# Side-chain substitutions in a minibinder against a DUF2188 family protein

A phenylalanine on a β-strand, within reach of both helices of the starting binder, was the most distinctive residue of the site. It belonged to the target, a DUF2188 family protein from Alphaproteobacteria, and lay in a hydrophobic patch bordered by polar and charged side chains. All structures and binding effects described here were computed, and experiments might show otherwise.

Target sequence: MARAQYFVVLHEGQWKIKHNDKHYGPYQTQKAAIKEAVDTAHKAGKQGHDAQVLVQGENNQFRTEWTYGNDPYPPKG

Starting binder, 83 residues: MLRRIINILERIIDKLFSLMVKTINKALDIVEKILGGSSLLPRAEDKAMVFVANQFARVIVRLLKIVRRLKREEERERRRRHQ

Computed backbone of the complex, before any changes:
Amino acid sequence: MARAQYFVVLHEGQWKIKHNDKHYGPYQTQKAAIKEAVDTAHKAGKQGHDAQVLVQGENNQFRTEWTYGNDPYPPKG
Amino acid sequence: MLRRIINILERIIDKLFSLMVKTINKALDIVEKILGGSSLLPRAEDKAMVFVANQFARVIVRLLKIVRRLKREEERERRRRHQ
């Protein structure tokens, strides 16, 4: 199965999810965008994809937020 | 005009995301070939993915911030014309 990465980014002053060539959103907060990205990645993982969520953080960096098969669903917090 | 610059930057950002994803997937393919079946595989894949993403982030996130600034200026100009 193909890999799927979902990037939570601040685009146009709004939190959005970038997957392939598409944006989803906007979302009111980073937390809301992360929740939706994790839900989407979980569905992709159940379909057999190696799915991960990365989040735009401070210092112009991405961080791994959630990986299907390695992190609990629903996520703690 | 600002809209044209914004559109060019958005296309560049999209291309950089595409290249980042392709590079990540190549790196993960290599890691999986070396460590397939190992208990170390999930950690190695996370590290490889973050390493690649952070190389691209230096440019991608800067461009995202520039686009945000330009969009705010475009909106400011629109509001002045409607007063």

Each variant was made from the template, meaning the best design up to that point, and compared with it.

## The hydrophobic face of the sheet

Met49Ala shortened a side chain in binder helix 2 that had rested on target Gln52, Leu54 and Thr64. The variant was predicted to bind no differently from the template and was not kept. Ala49 only grazed Gln52 and Leu54, while binder Asp46 gained hydrogen bonds to target Gln52 and Asn70, which may have offset the lost packing.

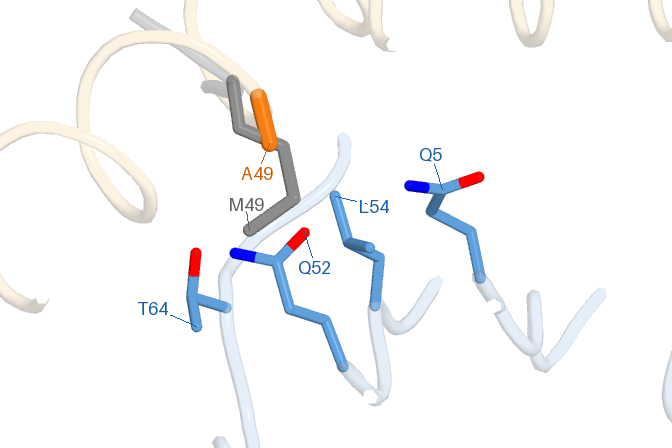
Met49Ala near target Gln52, Leu54 and Thr64, with the old side chain in gray, the new in orange and target residues in blue. Each close-up shows one of several predicted models, with close polar atoms joined by dashes; the discussion ignores those that don't recur across predictions.

Phe17Trp enlarged a ring in helix 1 that had contacted target Phe7, Val9, Lys18 and Phe62. Its computed effect on binding was favorable, and the variant became the template. Trp17 kept all of these partners except Phe62. Binder Met20 and Val21 lost some packing, and Val50 reached target Arg63. The broader indole may have covered the patch better, although the contacts alone did not explain the gain.

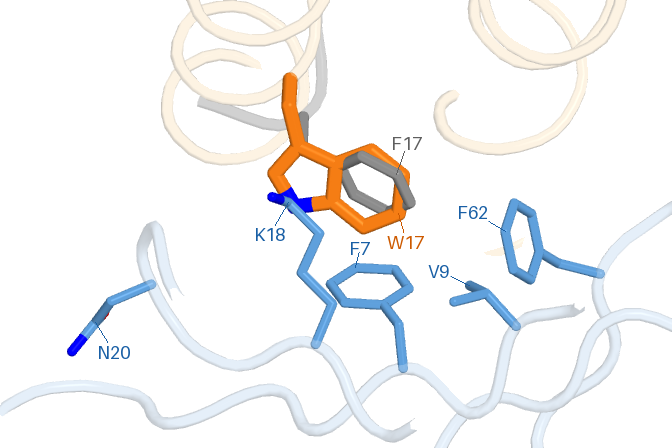
Phe17Trp with target Phe7, Val9, Lys18 and Phe62.

## The polar rim and its loops

Glu10Leu, Leu28Ile and Glu45Leu were combined. Glu10 had lain near the like-charged target Glu12, Leu28 had leaned on target Arg3, and Glu45 had no regular partner. After these substitutions the binder was expected to bind more loosely. Ile28 still met Arg3, neither new leucine engaged the target, and binder Arg68 lost its contact with Glu12. Any relief of charge repulsion was apparently outweighed.

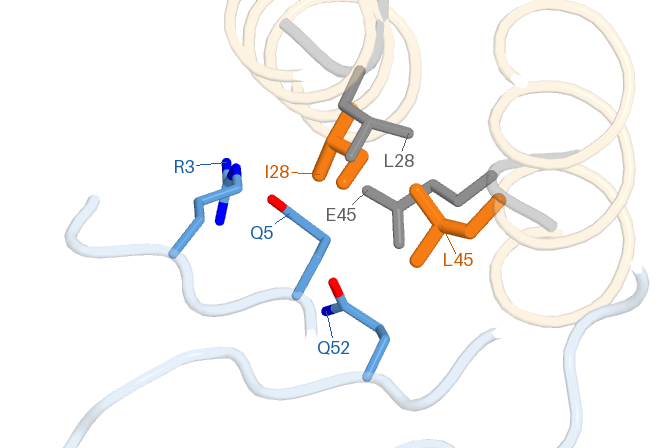
Leu28Ile and Glu45Leu with target Arg3, Gln5 and Gln52.

The next variant carried Asp29Glu, Pro42Lys and Val50Ala. Asp29 had formed a salt bridge with target Arg3, Pro42 had touched Asn70, and Val50 had lain against Arg63 and Thr64. Predicted affinity went down. Lys42 paired with target Asp50, but Glu29 and Ala50 made only marginal contact, and binder Asp46 came close to the like-charged target Asp71. These costs may have exceeded the value of the new salt bridge.

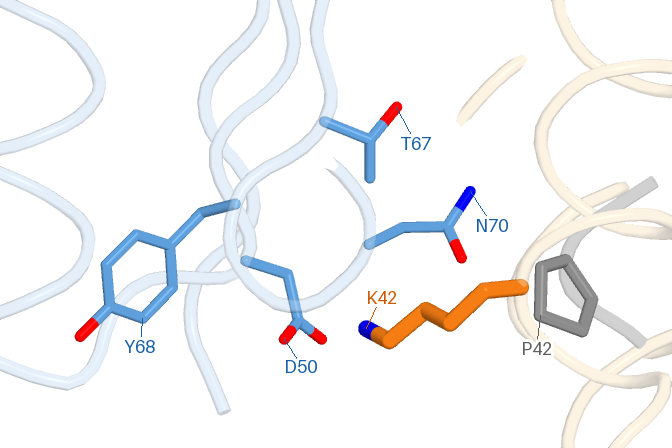
Pro42Lys with target Asp50, Thr67, Tyr68 and Asn70.

Pro42Ile alone replaced the proline beside target Asn70. In the model it appeared detrimental to binding. Ile42 retained the contact, so the cause may have been conformational: proline restricts the backbone and often suits the beginning of a helix.

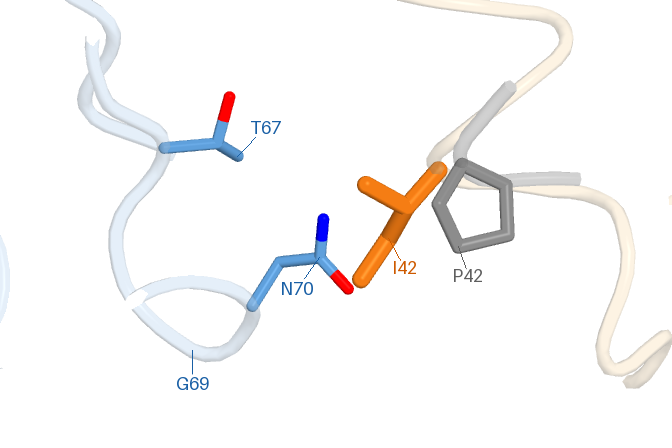
Pro42Ile with target Thr67, Gly69 and Asn70.

Asp46Tyr, Met49Thr and Val61His altered residues that had rested, respectively, on target Thr64, on Gln52 and Leu54, and on Asn60. This variant was predicted to be a much weaker binder than the template. Tyr46 hydrogen-bonded to target Thr67 and Asp71, and His61 to Asn60, while Thr49 kept only Leu54. The contacts did not account for so large a loss, though the bulkier rings may have been hard to accommodate.

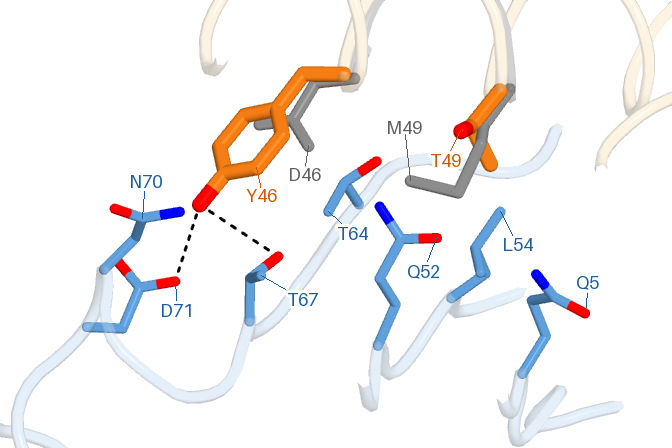
Asp46Tyr and Met49Thr with target Gln52, Leu54, Thr64, Thr67 and Asp71.

Glu45Asn, Arg68Met and Lys71Arg followed. Glu45 had been free of lasting contacts, whereas Arg68 had lain against target Glu12 and Lys71 had formed a salt bridge with it. The predicted effect was unfavorable. Met68 preserved the packing, Arg71 preserved the salt bridge, and Asn45 remained unengaged. Removing a positive charge near Glu12 was one possible cause.

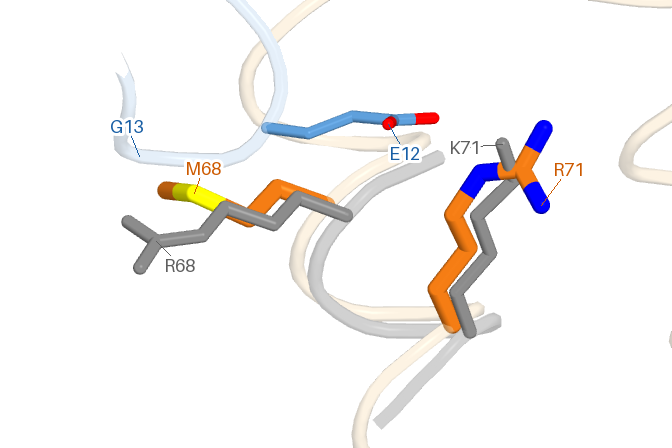
Arg68Met and Lys71Arg with target Glu12 and Gly13.

Asn54Arg, Val61Tyr and Lys65His were made together. Asn54 had fitted against target Gln61 and Phe62 and hydrogen-bonded to the Phe62 backbone. Val61 had contacted Asn60, which Lys65 only brushed. The resulting binder was expected to bind far more loosely. Tyr61 reached target Gln56, Asn60 and Phe62, but His65 had no stable partner and Arg54 scarcely met the target. Loss of the backbone hydrogen bond, to which a short amide is well suited, plausibly contributed.

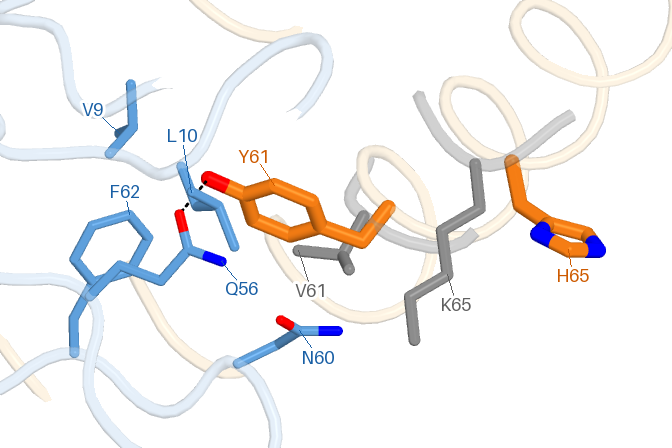
Val61Tyr and Lys65His with target Gln56, Asn60 and Phe62.

Another variant combined Asn25Met, Leu28Arg and Leu64Pro. Asn25 had hydrogen-bonded to target Gln5 and, like Leu28, had lain against Arg3, while Leu64 had skimmed His11. Modelled affinity fell. Met25 lost the hydrogen bond, and Arg28 bonded to target Asp50 and Gln52 but brought a positive charge next to Arg3. Pro64 remained peripheral and may have distorted helix 2.

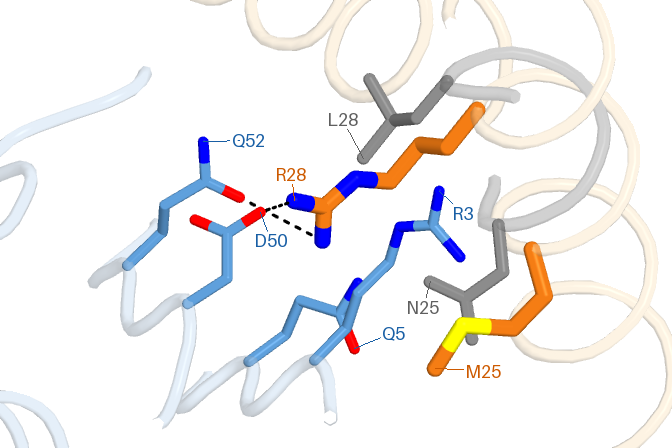
Leu28Arg and Asn25Met with target Arg3, Gln5, Asp50 and Gln52.

Asn25Asp, Asp46Tyr and Arg68Tyr replaced the residues facing, in turn, target Arg3 and Gln5, Thr64, and Glu12. The set appeared strongly detrimental to predicted binding. Asp25 gained a salt bridge with Arg3 but gave up Gln5. Tyr46 hydrogen-bonded to target Thr67 and Asn70, Tyr68 covered Glu12 and Gly13, and binder Val50 parted from Arg63. Tyr46 was now common to two large losses, which made it suspect, although it was never tested alone.

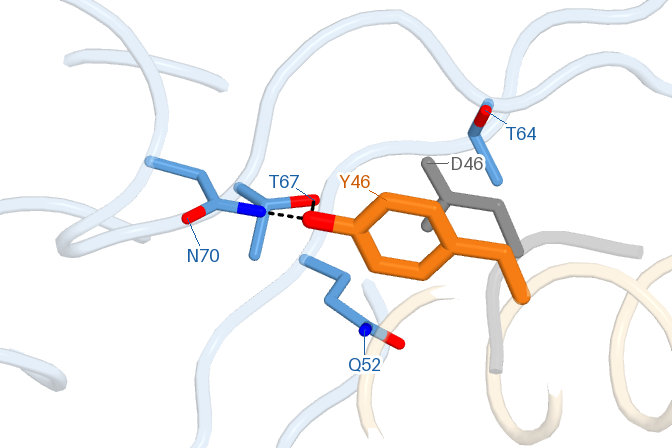
Asp46Tyr with target Gln52, Thr64, Thr67 and Asn70.

## The target segment from Asn60 to Thr64, and outlying positions

Ile8Ala, Asp14Glu and Ala57Asn were introduced into the template, which still carried only Phe17Trp. Ile8 had no consistent target contact, Asp14 had just reached target Lys18, and Ala57 had sat on Phe62. The variant was predicted to be a stronger binder and became the template. The longer Glu14 formed a salt bridge with Lys18, and Asn57 hydrogen-bonded to the Asn60 backbone while staying on Phe62. Either could have explained the gain. Ala8 stayed clear of the target, and binder Arg68 no longer rested on Glu12.

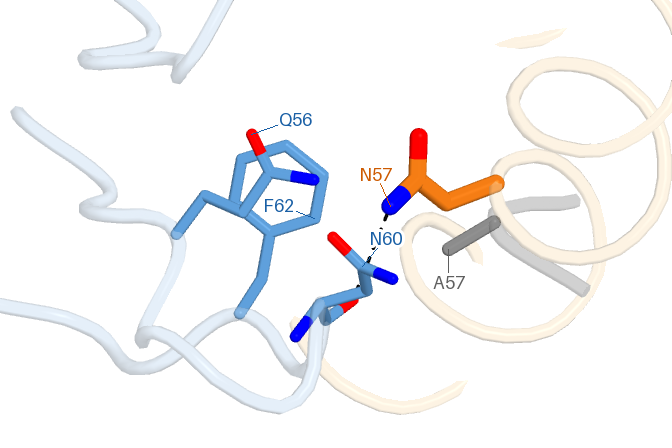
Ala57Asn with target Gln56, Asn60 and Phe62.

His82Asn changed a residue near the binder's C-terminus that had no regular contact with the target. The computed effect was neutral, and the template was retained. Asn82 also made no contact, presumably lying too far away to matter.

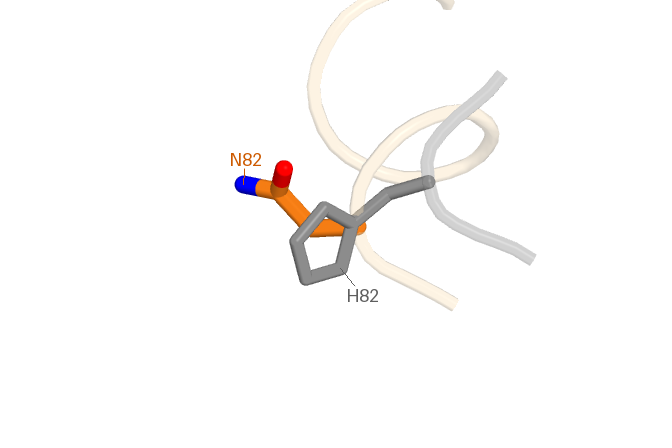
His82Asn, with no target residue near enough to be drawn.

Met49Ser put a small polar residue where methionine had covered target Gln52 and Leu54. The binder was expected to bind as before, and the template was unchanged. Ser49 hydrogen-bonded to Gln52, and binder Glu45 gained a salt bridge with target Arg3. As with alanine, the result suggested that bulk was dispensable here.

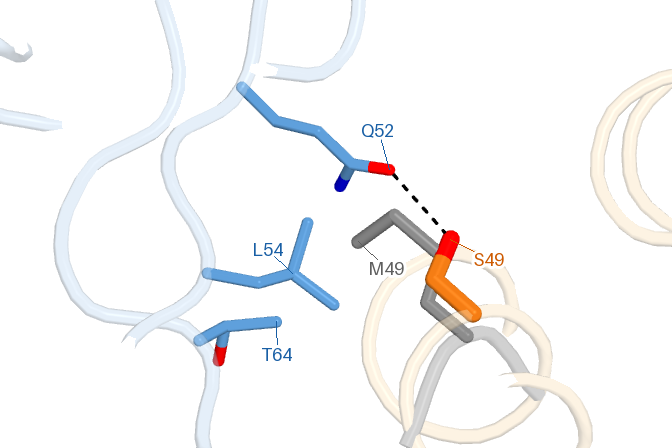
Met49Ser with target Gln52, Leu54 and Thr64.

Met49Ser was then combined with Val50Asp and Leu64Glu. In this template Met49 lay on target Gln52 and Leu54, Val50 lay on Phe62 and Arg63, and Leu64 grazed His11. Predicted affinity went up, and all three substitutions were carried forward. Ser49 again bonded to Gln52, and Glu64 remained marginal. Binder Asp50 rested against Arg63 and hydrogen-bonded to both the backbone and the side chain of Thr64. Since Met49Ser alone had been neutral, the aspartate was the likeliest contributor, but its effect was not isolated.

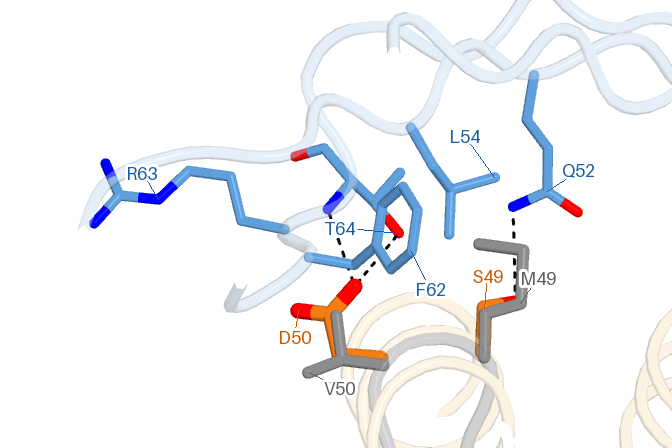
Val50Asp and Met49Ser with target Gln52, Leu54, Arg63 and Thr64.

Asp50Arg, Ala53Trp and Asn54Thr altered neighboring positions on helix 2. Binder Asp50 had bonded to target Thr64, Ala53 had fitted against Phe62, and Asn54 had bonded to Gln61 and the Phe62 backbone. In the model the combination appeared severely detrimental to binding. The binder could not be placed reliably, so no new contacts could be assigned. Lost hydrogen bonds, crowding at Phe62 and repulsion from target Arg63 were all possible causes.

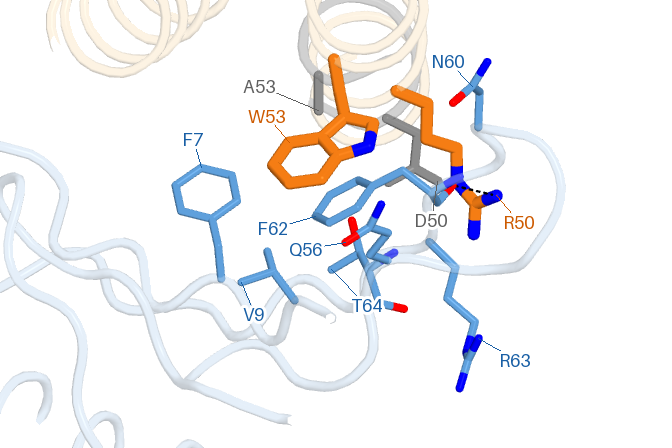
Asp50Arg and Ala53Trp with target Phe7, Phe62, Arg63 and Thr64.

Trp17Lys, Asn25Gly and Asp50Glu involved both helices. Trp17 had covered target Phe7, Val9 and Lys18, Asn25 had engaged Arg3 and Gln5, and binder Asp50 had engaged Arg63 and Thr64. The variant was predicted to bind far more weakly than the template. Its position on the target was too uncertain for contacts to be read. Lysine would probably suit the hydrophobic patch poorly, glycine can destabilize a helix, and glutamate may have been too long for the bonds to Thr64.

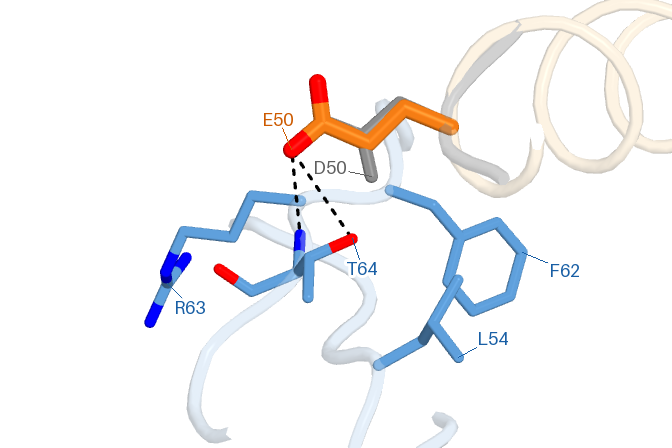
Asp50Glu with target Leu54, Phe62, Arg63 and Thr64.

## The interface as a whole

The best design carried Ile8Ala, Asp14Glu, Phe17Trp, Met49Ser, Val50Asp, Ala57Asn and Leu64Glu. It was predicted to bind far better than the starting binder, and its interface was modelled with confidence.

Final sequence: MLRRIINALERIIEKLWSLMVKTINKALDIVEKILGGSSLLPRAEDKASDFVANQFNRVIVRLEKIVRRLKREEERERRRRHQ

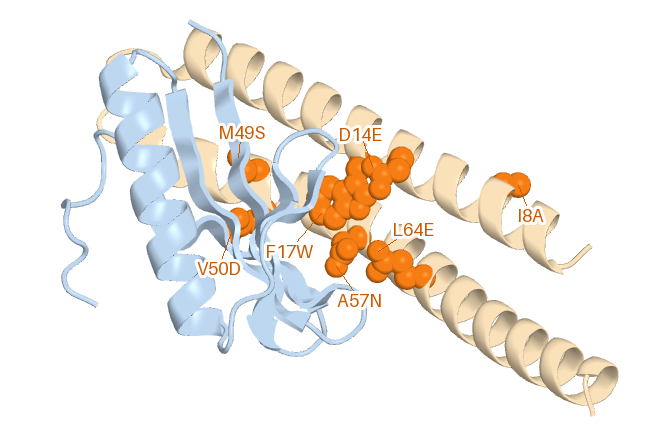
The final complex, with the target in pale blue, the binder in pale orange and side chains that differ from the start as orange spheres.

On binder helix 1, the predictions favored a large aromatic residue at position 17 over target Phe7, Val9 and Lys18, with tryptophan there the only gain traced to a single substitution. Nonpolar Met20, Val21 and Ile24 completed the cover of Phe7. The favored design surrounded this patch with acidic residues, at position 14 for target Lys18 and at 29 and 32 for Arg3, and with an amide at 25 for Gln5.

On helix 2, the predictions favored short polar side chains able to hydrogen-bond to the target backbone: Asp50 to Thr64, Asn54 to Phe62 and Asn57 to Asn60. They also favored keeping Pro42, and the best design retained the compact Ala53 and Val61. Position 49 tolerated alanine or serine.

Features to avoid, as inferred from combined substitutions only, were bulky rings at binder positions 46, 53 and 61, positive charge at 17, 28 and 50, replacement of Asn25 or Asn54, and proline or glycine in mid-helix. Several variants gained side-chain bonds at the rim yet lost predicted affinity, so added contacts alone were a poor guide to improvement.